The target was a fibronectin type-III domain-containing protein from Euteleostomi.

Target sequence: MVIKNRDDNELPGPPSKPQVTDVTKNSVSLSWQPGLAGATPISSFVIEAFSQSVSNSWQTVADHVKTTQYTVKGLRPNTIYLFMVRAVNTQGLSDPSPMSEPVRTQGTWISLHGTVE

Starting nanobody, numbered sequentially along the chain: DVQLVESGGGLVQPGGSLRLSCAYSGSISKILYMDWYRQAPGKERELVAGIDLRKPSDADSTNYADSVKGRFTISRDSAKNTVYLQMNSLKPEDTAVYYCNAILSAYREIENYWGQGTQVTVSS

Predicted complex (target, then binder):
Amino acid sequence: MVIKNRDDNELPGPPSKPQVTDVTKNSVSLSWQPGLAGATPISSFVIEAFSQSVSNSWQTVADHVKTTQYTVKGLRPNTIYLFMVRAVNTQGLSDPSPMSEPVRTQGTWISLHGTVE
Amino acid sequence: DVQLVESGGGLVQPGGSLRLSCAYSGSISKILYMDWYRQAPGKERELVAGIDLRKPSDADSTNYADSVKGRFTISRDSAKNTVYLQMNSLKPEDTAVYYCNAILSAYREIENYWGQGTQVTVSS
Repeated sequence: MVIKNRDDNELPGPPSKPQVTDVTKNSVSLSWQPGLAGATPISSFVIEAFSQSVSNSWQTVADHVKTTQYTVKGLRPNTIYLFMVRAVNTQGLSDPSPMSEPVRTQGTWISLHGTVE
Repeated sequence: DVQLVESGGGLVQPGGSLRLSCAYSGSISKILYMDWYRQAPGKERELVAGIDLRKPSDADSTNYADSVKGRFTISRDSAKNTVYLQMNSLKPEDTAVYYCNAILSAYREIENYWGQGTQVTVSS
């Protein structure tokens, strides 16, 4: 039996790869599963996003998320995003989840007719 | 790395048709989206049509600018590594340089590659 290093037990394990469950012109809905609990229970999640056209860096787009589903709002239309999620406990943040599949938000000038679908 | 080569542009009368081609080569397995953009003189580059290459069917994978919907069709031939833009019922306002764009997954980033563009001129 292999016993993990005790330092691995203070922070939570990373969540699963977030799944994209819905997309609009300004939002992306995500769903994931929590990872292993650390020394204390997971209290919330942090969502990070990457977009080459906005900041070309990973940015926190939501925090204090109490559920394993979340709709990230305020996104730019016609923009490709990647997402990662971290779990939070009293000791800090987990490593990031695997990144989501890339997703493109719907376009604005397409959206006058494209919002009808 | 990806290389894109557009072809099929030209001069056409209003109401006419053209078919643009974008041949892609290189790291093609990483391509997520193939898009057509256009830029008219004095205007910003705008998305015309796009296709999500990860989806198996064109019906669920394509998207269009409102100004071209019903007149333009984006399609692919994966055996030839080529994306097409069929442009029907062309209007003078469709006059522009048309660019092919490939959007790739990279390690924790998205990369864009652009072709050189092909001129489309619609005039009587």

All structures and binding outcomes described here were computed, and none was measured.

## I103M and E109F

Predicted binding verdict, I103M and E109F in the binder: worsened. Both substitutions lay in CDR3, where a branched isoleucine became a flexible methionine and an acidic glutamate became an aromatic phenylalanine. Neither the starting nanobody nor this mutant could be placed reliably on the target, so no contacts explained the decline, and neither substitution could be blamed alone. The starting design was retained.

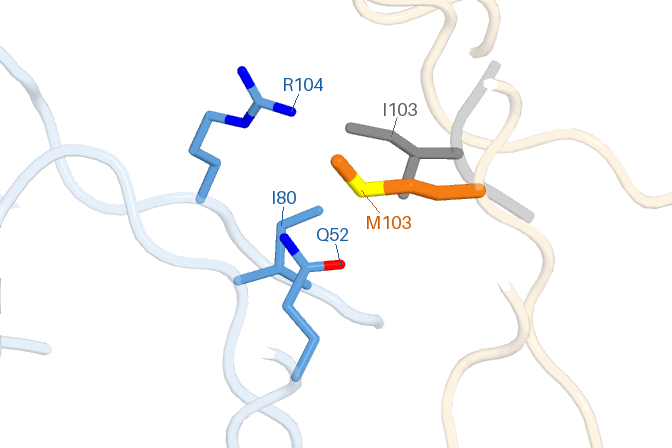
I103M near target Gln52, Ile80 and Arg104, with the old side chain in gray, the new one in orange and the target's residues in blue. These views use one predicted model apiece and draw its polar contacts as dashes; the text goes by what most predictions agree on, which may be fewer bonds.

## E109G

E109G: a better binder, according to the prediction. With the glutamate side chain removed from CDR3, the previously uncertain complex took on a defined arrangement, in which Gly109 only grazed target Phe50 and Met99. The benefit probably came from what had been taken away, since a carboxylate is costly to strip of water beside nonpolar side chains. This mutant became the best design so far.

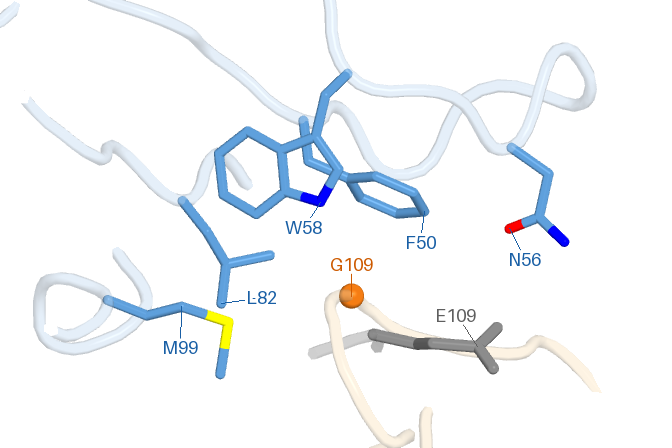
E109G with target Phe50, Asn56, Trp58, Leu82 and Met99.

## I103Q

I103Q was predicted to weaken binding. In the best design so far, Ile103 of CDR3 rested against target Ile80, one aliphatic side chain on another. With glutamine there, the model gave no dependable binding geometry. A polar amide was plausibly a poor partner for that hydrocarbon surface, and the isoleucine stayed.

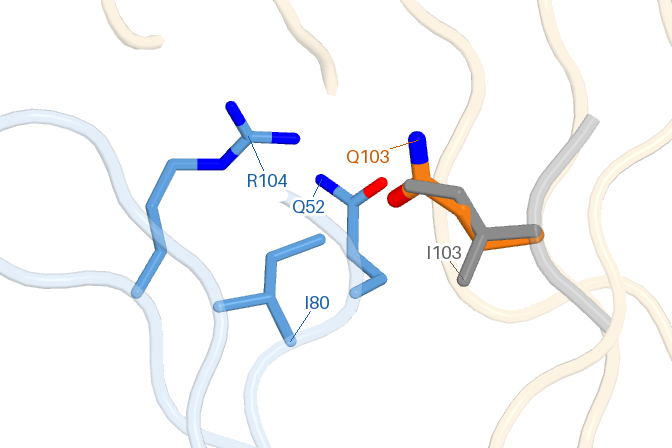
I103Q beside target Gln52, Ile80 and Arg104.

## I103M

The computed verdict on I103M alone was that binding worsened. Methionine preserved the nonpolar character of the residue that had met target Ile80, yet the nanobody's position again became uncertain. Hydrophobicity therefore seemed insufficient. A side chain branched at its beta carbon has fewer conformations to give up on binding, which may have favored isoleucine. The substitution was dropped.

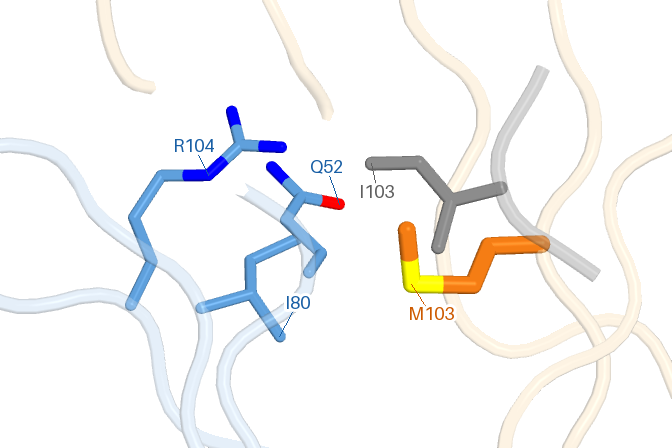
I103M with target Gln52, Ile80 and Arg104.

## Y33I

Y33I: no appreciable change in predicted binding. Tyr33 of CDR1 lay against target Ile80, and isoleucine maintained that contact. In this background, a nonpolar surface apparently served about as well without the aromatic ring and its hydroxyl. As the mutant offered no advantage, Tyr33 remained.

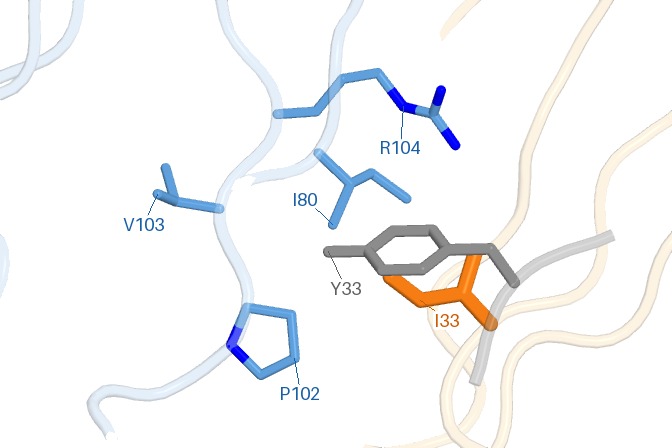
Y33I near target Ile80, Pro102, Val103 and Arg104.

## G50Q

G50Q weakened binding in the model. Gly50 of CDR2 had made only glancing contact with target Arg104, and the glutamine mutant yielded no trustworthy complex. Glycine may have left room for the long arginine side chain that glutamine then crowded, although no clash could be confirmed. Gly50 was kept.

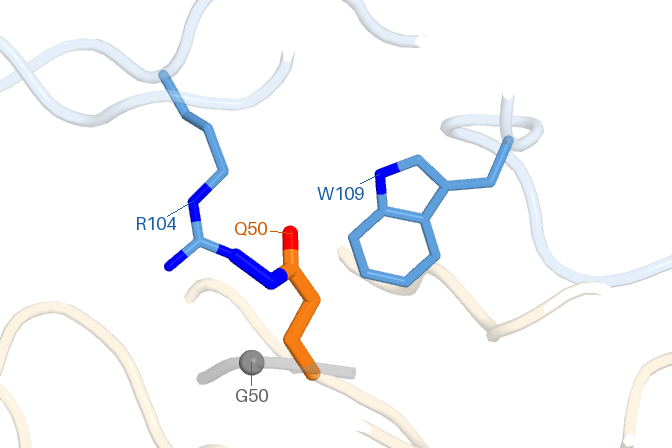
G50Q with target Arg104 and Trp109.

## D35E and I110V

Predicted binding verdict, D35E and I110V together: greatly worsened. Asp35 of CDR1 had formed a salt bridge with target Arg104, while Ile110 of CDR3 had nestled against target Phe50, Gln52 and Leu82. After the two substitutions, the binding mode could no longer be assigned with confidence.

Both changes were chemically conservative, one adding a methylene group and the other removing one. The longer acid might have displaced the ion pair, or the smaller valine might have left a gap, but this mutant could not separate the two effects. Neither was carried forward.

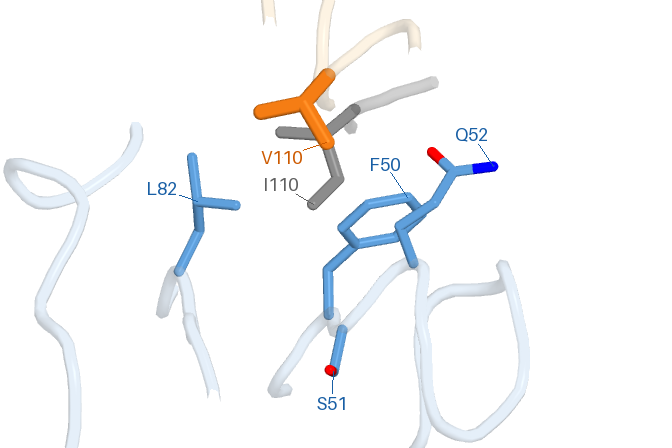
I110V beside target Phe50, Ser51, Gln52 and Leu82.

## I110L

I110L: a better binder, as computed. Leucine has the same composition as isoleucine but branches one carbon farther from the backbone. At this CDR3 position it kept the contacts with target Phe50 and Leu82 and exchanged the one with polar Gln52 for one with Ile80.

Hydrogen bonds also appeared in the binder's framework, between Asn63 and the backbone of target Thr105, and between the backbone of binder Tyr64 and target Asn78. A closer match to the hydrophobic strand surface may have let the whole nanobody seat more favorably. Leu110 joined Gly109 in the best design so far.

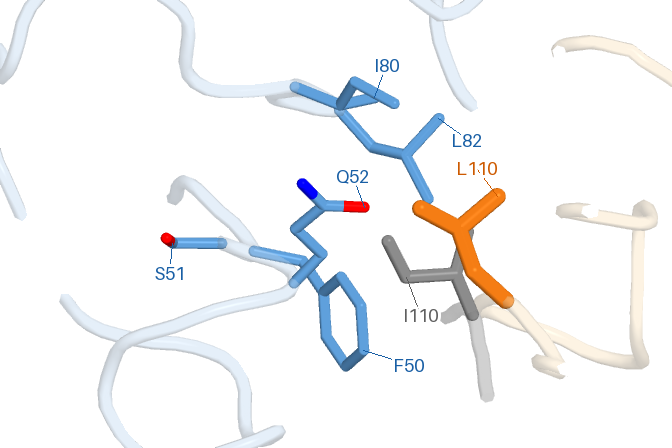
I110L among target Phe50, Ser51, Gln52, Ile80 and Leu82.

## I103H

I103H reduced the predicted strength of binding. Histidine still lay against target Ile80, as isoleucine had, and it added a hydrogen bond to target Gln52, as did the backbone of binder Leu110. Farther away, however, binder Tyr64 lost its backbone hydrogen bond to target Asn78, and binder Asp66 parted from target Thr108.

The imidazole ring seemed to gain polar interactions in CDR3 at the expense of the framework's fit. New hydrogen bonds often contribute little, because their partners must first give up bonds to water. Ile103 was retained.

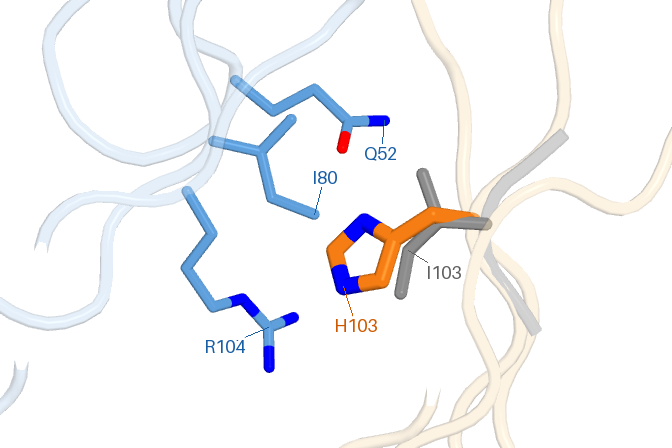
I103H near target Gln52, Ile80 and Arg104.

## R108V

Modelled binding verdict, R108V in the binder: worsened. Arg108 of CDR3 had formed a hydrogen bond to target Trp58 through its backbone. Valine lost that bond and merely brushed target Trp58 and Met99. Although valine has the same backbone groups, its short, branched side chain favors different conformations and may have turned them away from the tryptophan. The arginine stayed.

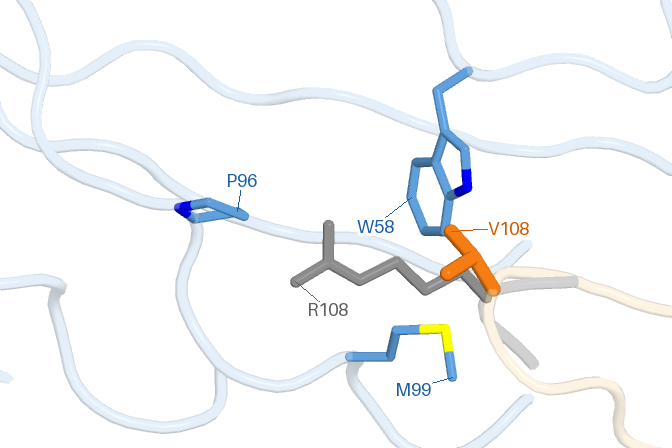
R108V with target Trp58, Pro96 and Met99.

## Y33F

Y33F gave a better binder in the prediction. In the best design so far, Tyr33 of CDR1 contacted target Ile80 and Arg104 and donated a hydrogen bond to the backbone of target Pro102. Phenylalanine gave up that bond but preserved the packing. Elsewhere, binder Leu110 gained contact with target Pro102, and binder Asp66 lost contact with target Thr108.

The hydroxyl may not have repaid the cost of its burial. This reading also suited the neutral Y33I result, obtained in an earlier background, where any gain from removing the hydroxyl could have been offset by losing the ring. Phe33 was carried forward.

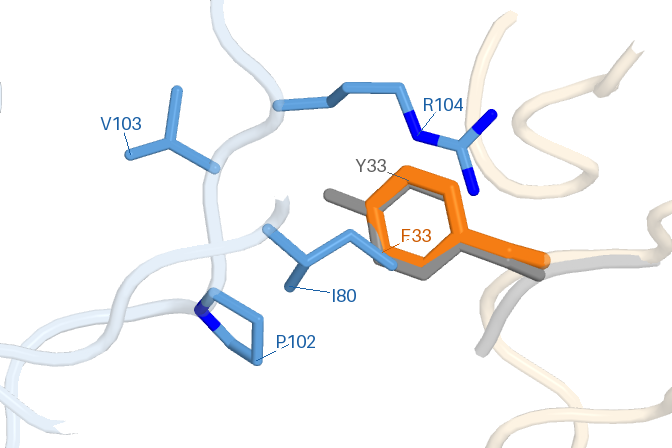
Y33F beside target Ile80, Pro102, Val103 and Arg104.

## D35E

D35E on its own was predicted to weaken binding severely. Glutamate in CDR1 still formed the salt bridge that aspartate had made with target Arg104, but the surroundings changed. Binder Phe33 lost contact with that arginine and met target Pro102 instead. The framework hydrogen bonds from Asn63 and Tyr64 to target Thr105 and Asn78 disappeared, although binder Lys69 gained a contact with target Trp109.

The extra methylene group apparently allowed the ion pair to persist only by shifting its neighbors. D35E might therefore have sufficed to cause the earlier double mutant's decline, though the effect of I110V remained unknown. Asp35 was kept.

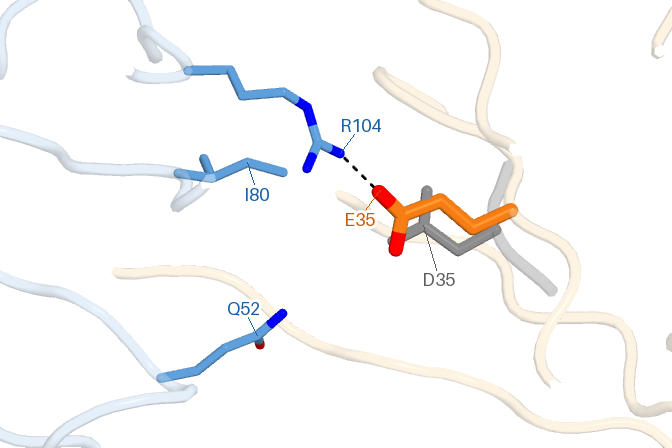
D35E with target Gln52, Ile80 and Arg104.

## D35R

Computed binding verdict, D35R in the binder: much worsened. The substitution replaced the acidic partner of target Arg104 with a larger, positively charged residue, and no credible docking arrangement emerged. Loss of the salt bridge, repulsion between like charges and added bulk could all have contributed. Together with D35E, the result suggested that this site was sensitive to length and probably to charge. The aspartate again stayed.

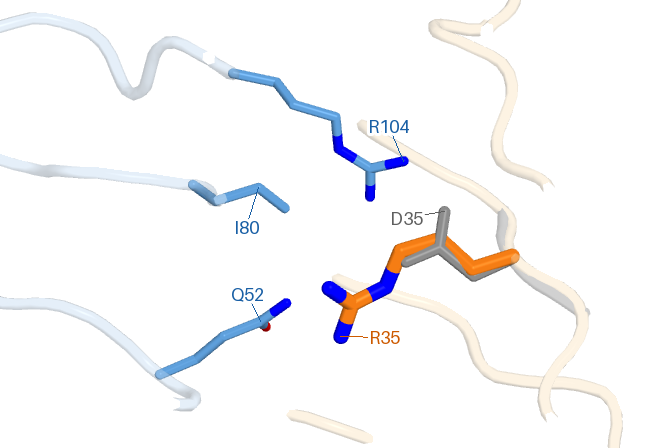
D35R, laid onto the earlier design's pose, near target Gln52, Ile80 and Arg104.

## I103V and G109T

I103V with G109T: a better binder, by prediction. In CDR3, Val103 preserved both the beta branch of isoleucine and its contact with target Ile80. Thr109, like the glycine before it, only skimmed target Phe50, Leu82 and Met99. The new contacts arose elsewhere, as binder Arg108 settled against target Trp58 and binder Lys69 against target Trp109.

The substituted residues' own contacts thus did not explain the gain, and this mutant alone could not assign it to either change. Both entered the best design so far.

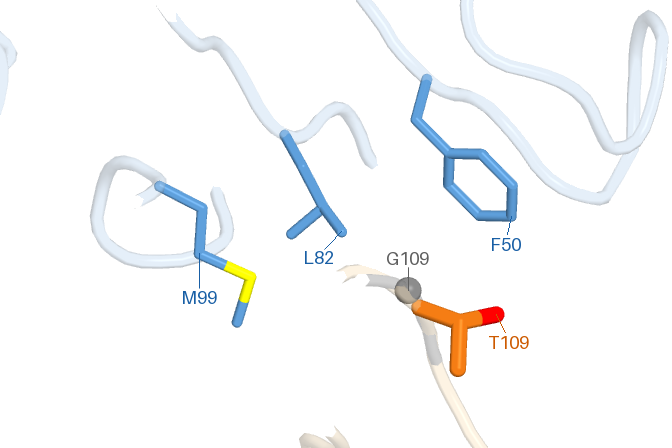
G109T beside target Phe50, Leu82 and Met99.

## T109G

T109G weakened predicted binding. This reversion left binder Val103 in place and so isolated the contribution of the threonine. Position 109 remained in marginal contact with target Phe50, Leu82 and Met99, but binder Arg108 no longer lay against target Trp58 and Met84. Binder Lys69 exchanged its contact with target Trp109 for a hydrogen bond to the backbone of target Thr108.

Threonine probably acted indirectly, restraining CDR3 more than glycine could and so positioning the adjacent arginine, without the charge of the original glutamate. Thr109 was retained, while the separate effect of I103V remained unresolved.

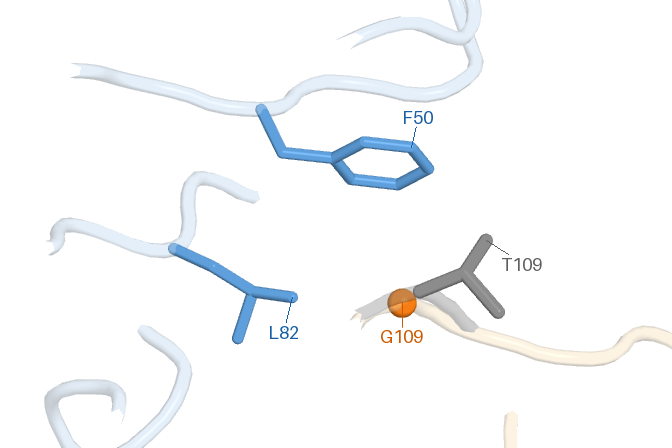
T109G with target Phe50 and Leu82.

## The best design

The best design overall combined Y33F, I103V, E109T (by way of glycine) and I110L. It was predicted to bind far better than the starting nanobody, and its interface was modelled with confidence.

Final sequence: DVQLVESGGGLVQPGGSLRLSCAYSGSISKILFMDWYRQAPGKERELVAGIDLRKPSDADSTNYADSVKGRFTISRDSAKNTVYLQMNSLKPEDTAVYYCNAVLSAYRTLENYWGQGTQVTVSS

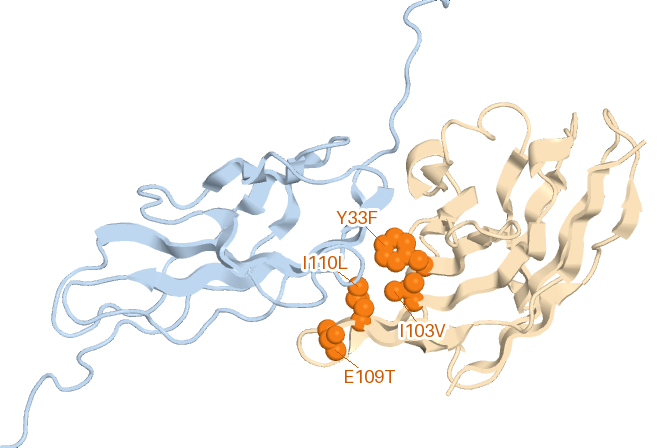
The whole final complex, with the target in pale blue, the binder in pale orange and the side chains that differ from the start as orange spheres.

## What the target wanted from a binder

The predictions favored closely fitted nonpolar side chains around target Ile80, where binder Phe33, Val103 and Leu110 converged. Phenylalanine was preferred to tyrosine at position 33, and a compact, beta-branched residue suited 103. Leucine was preferred to isoleucine at 110, from which it also reached target Gln52, Leu82 and Pro102.

For target Arg104, they favored a short acid, binder Asp35, with glycine at nearby position 50. In CDR3 they favored a small, uncharged threonine at 109 and arginine at 108, which engaged target Trp58 and Met84.

Other modelled contacts were never tested by substitution. Binder Leu32 rested on target Pro102, binder Arg54 formed a salt bridge with target Glu101, and binder Asn112 hydrogen-bonded to target Gln52. Framework residues Asn63, Tyr64 and Lys69 extended the interface to target Asn78, Thr105 and Trp109.

The predictions weighed most heavily against a longer or positively charged side chain at binder position 35. They also disfavored glutamine at 50, methionine, glutamine or histidine at 103, valine at 108 and glutamate at 109. Where an extra local hydrogen bond competed with the fit of the wider interface, they appeared to favor the fit.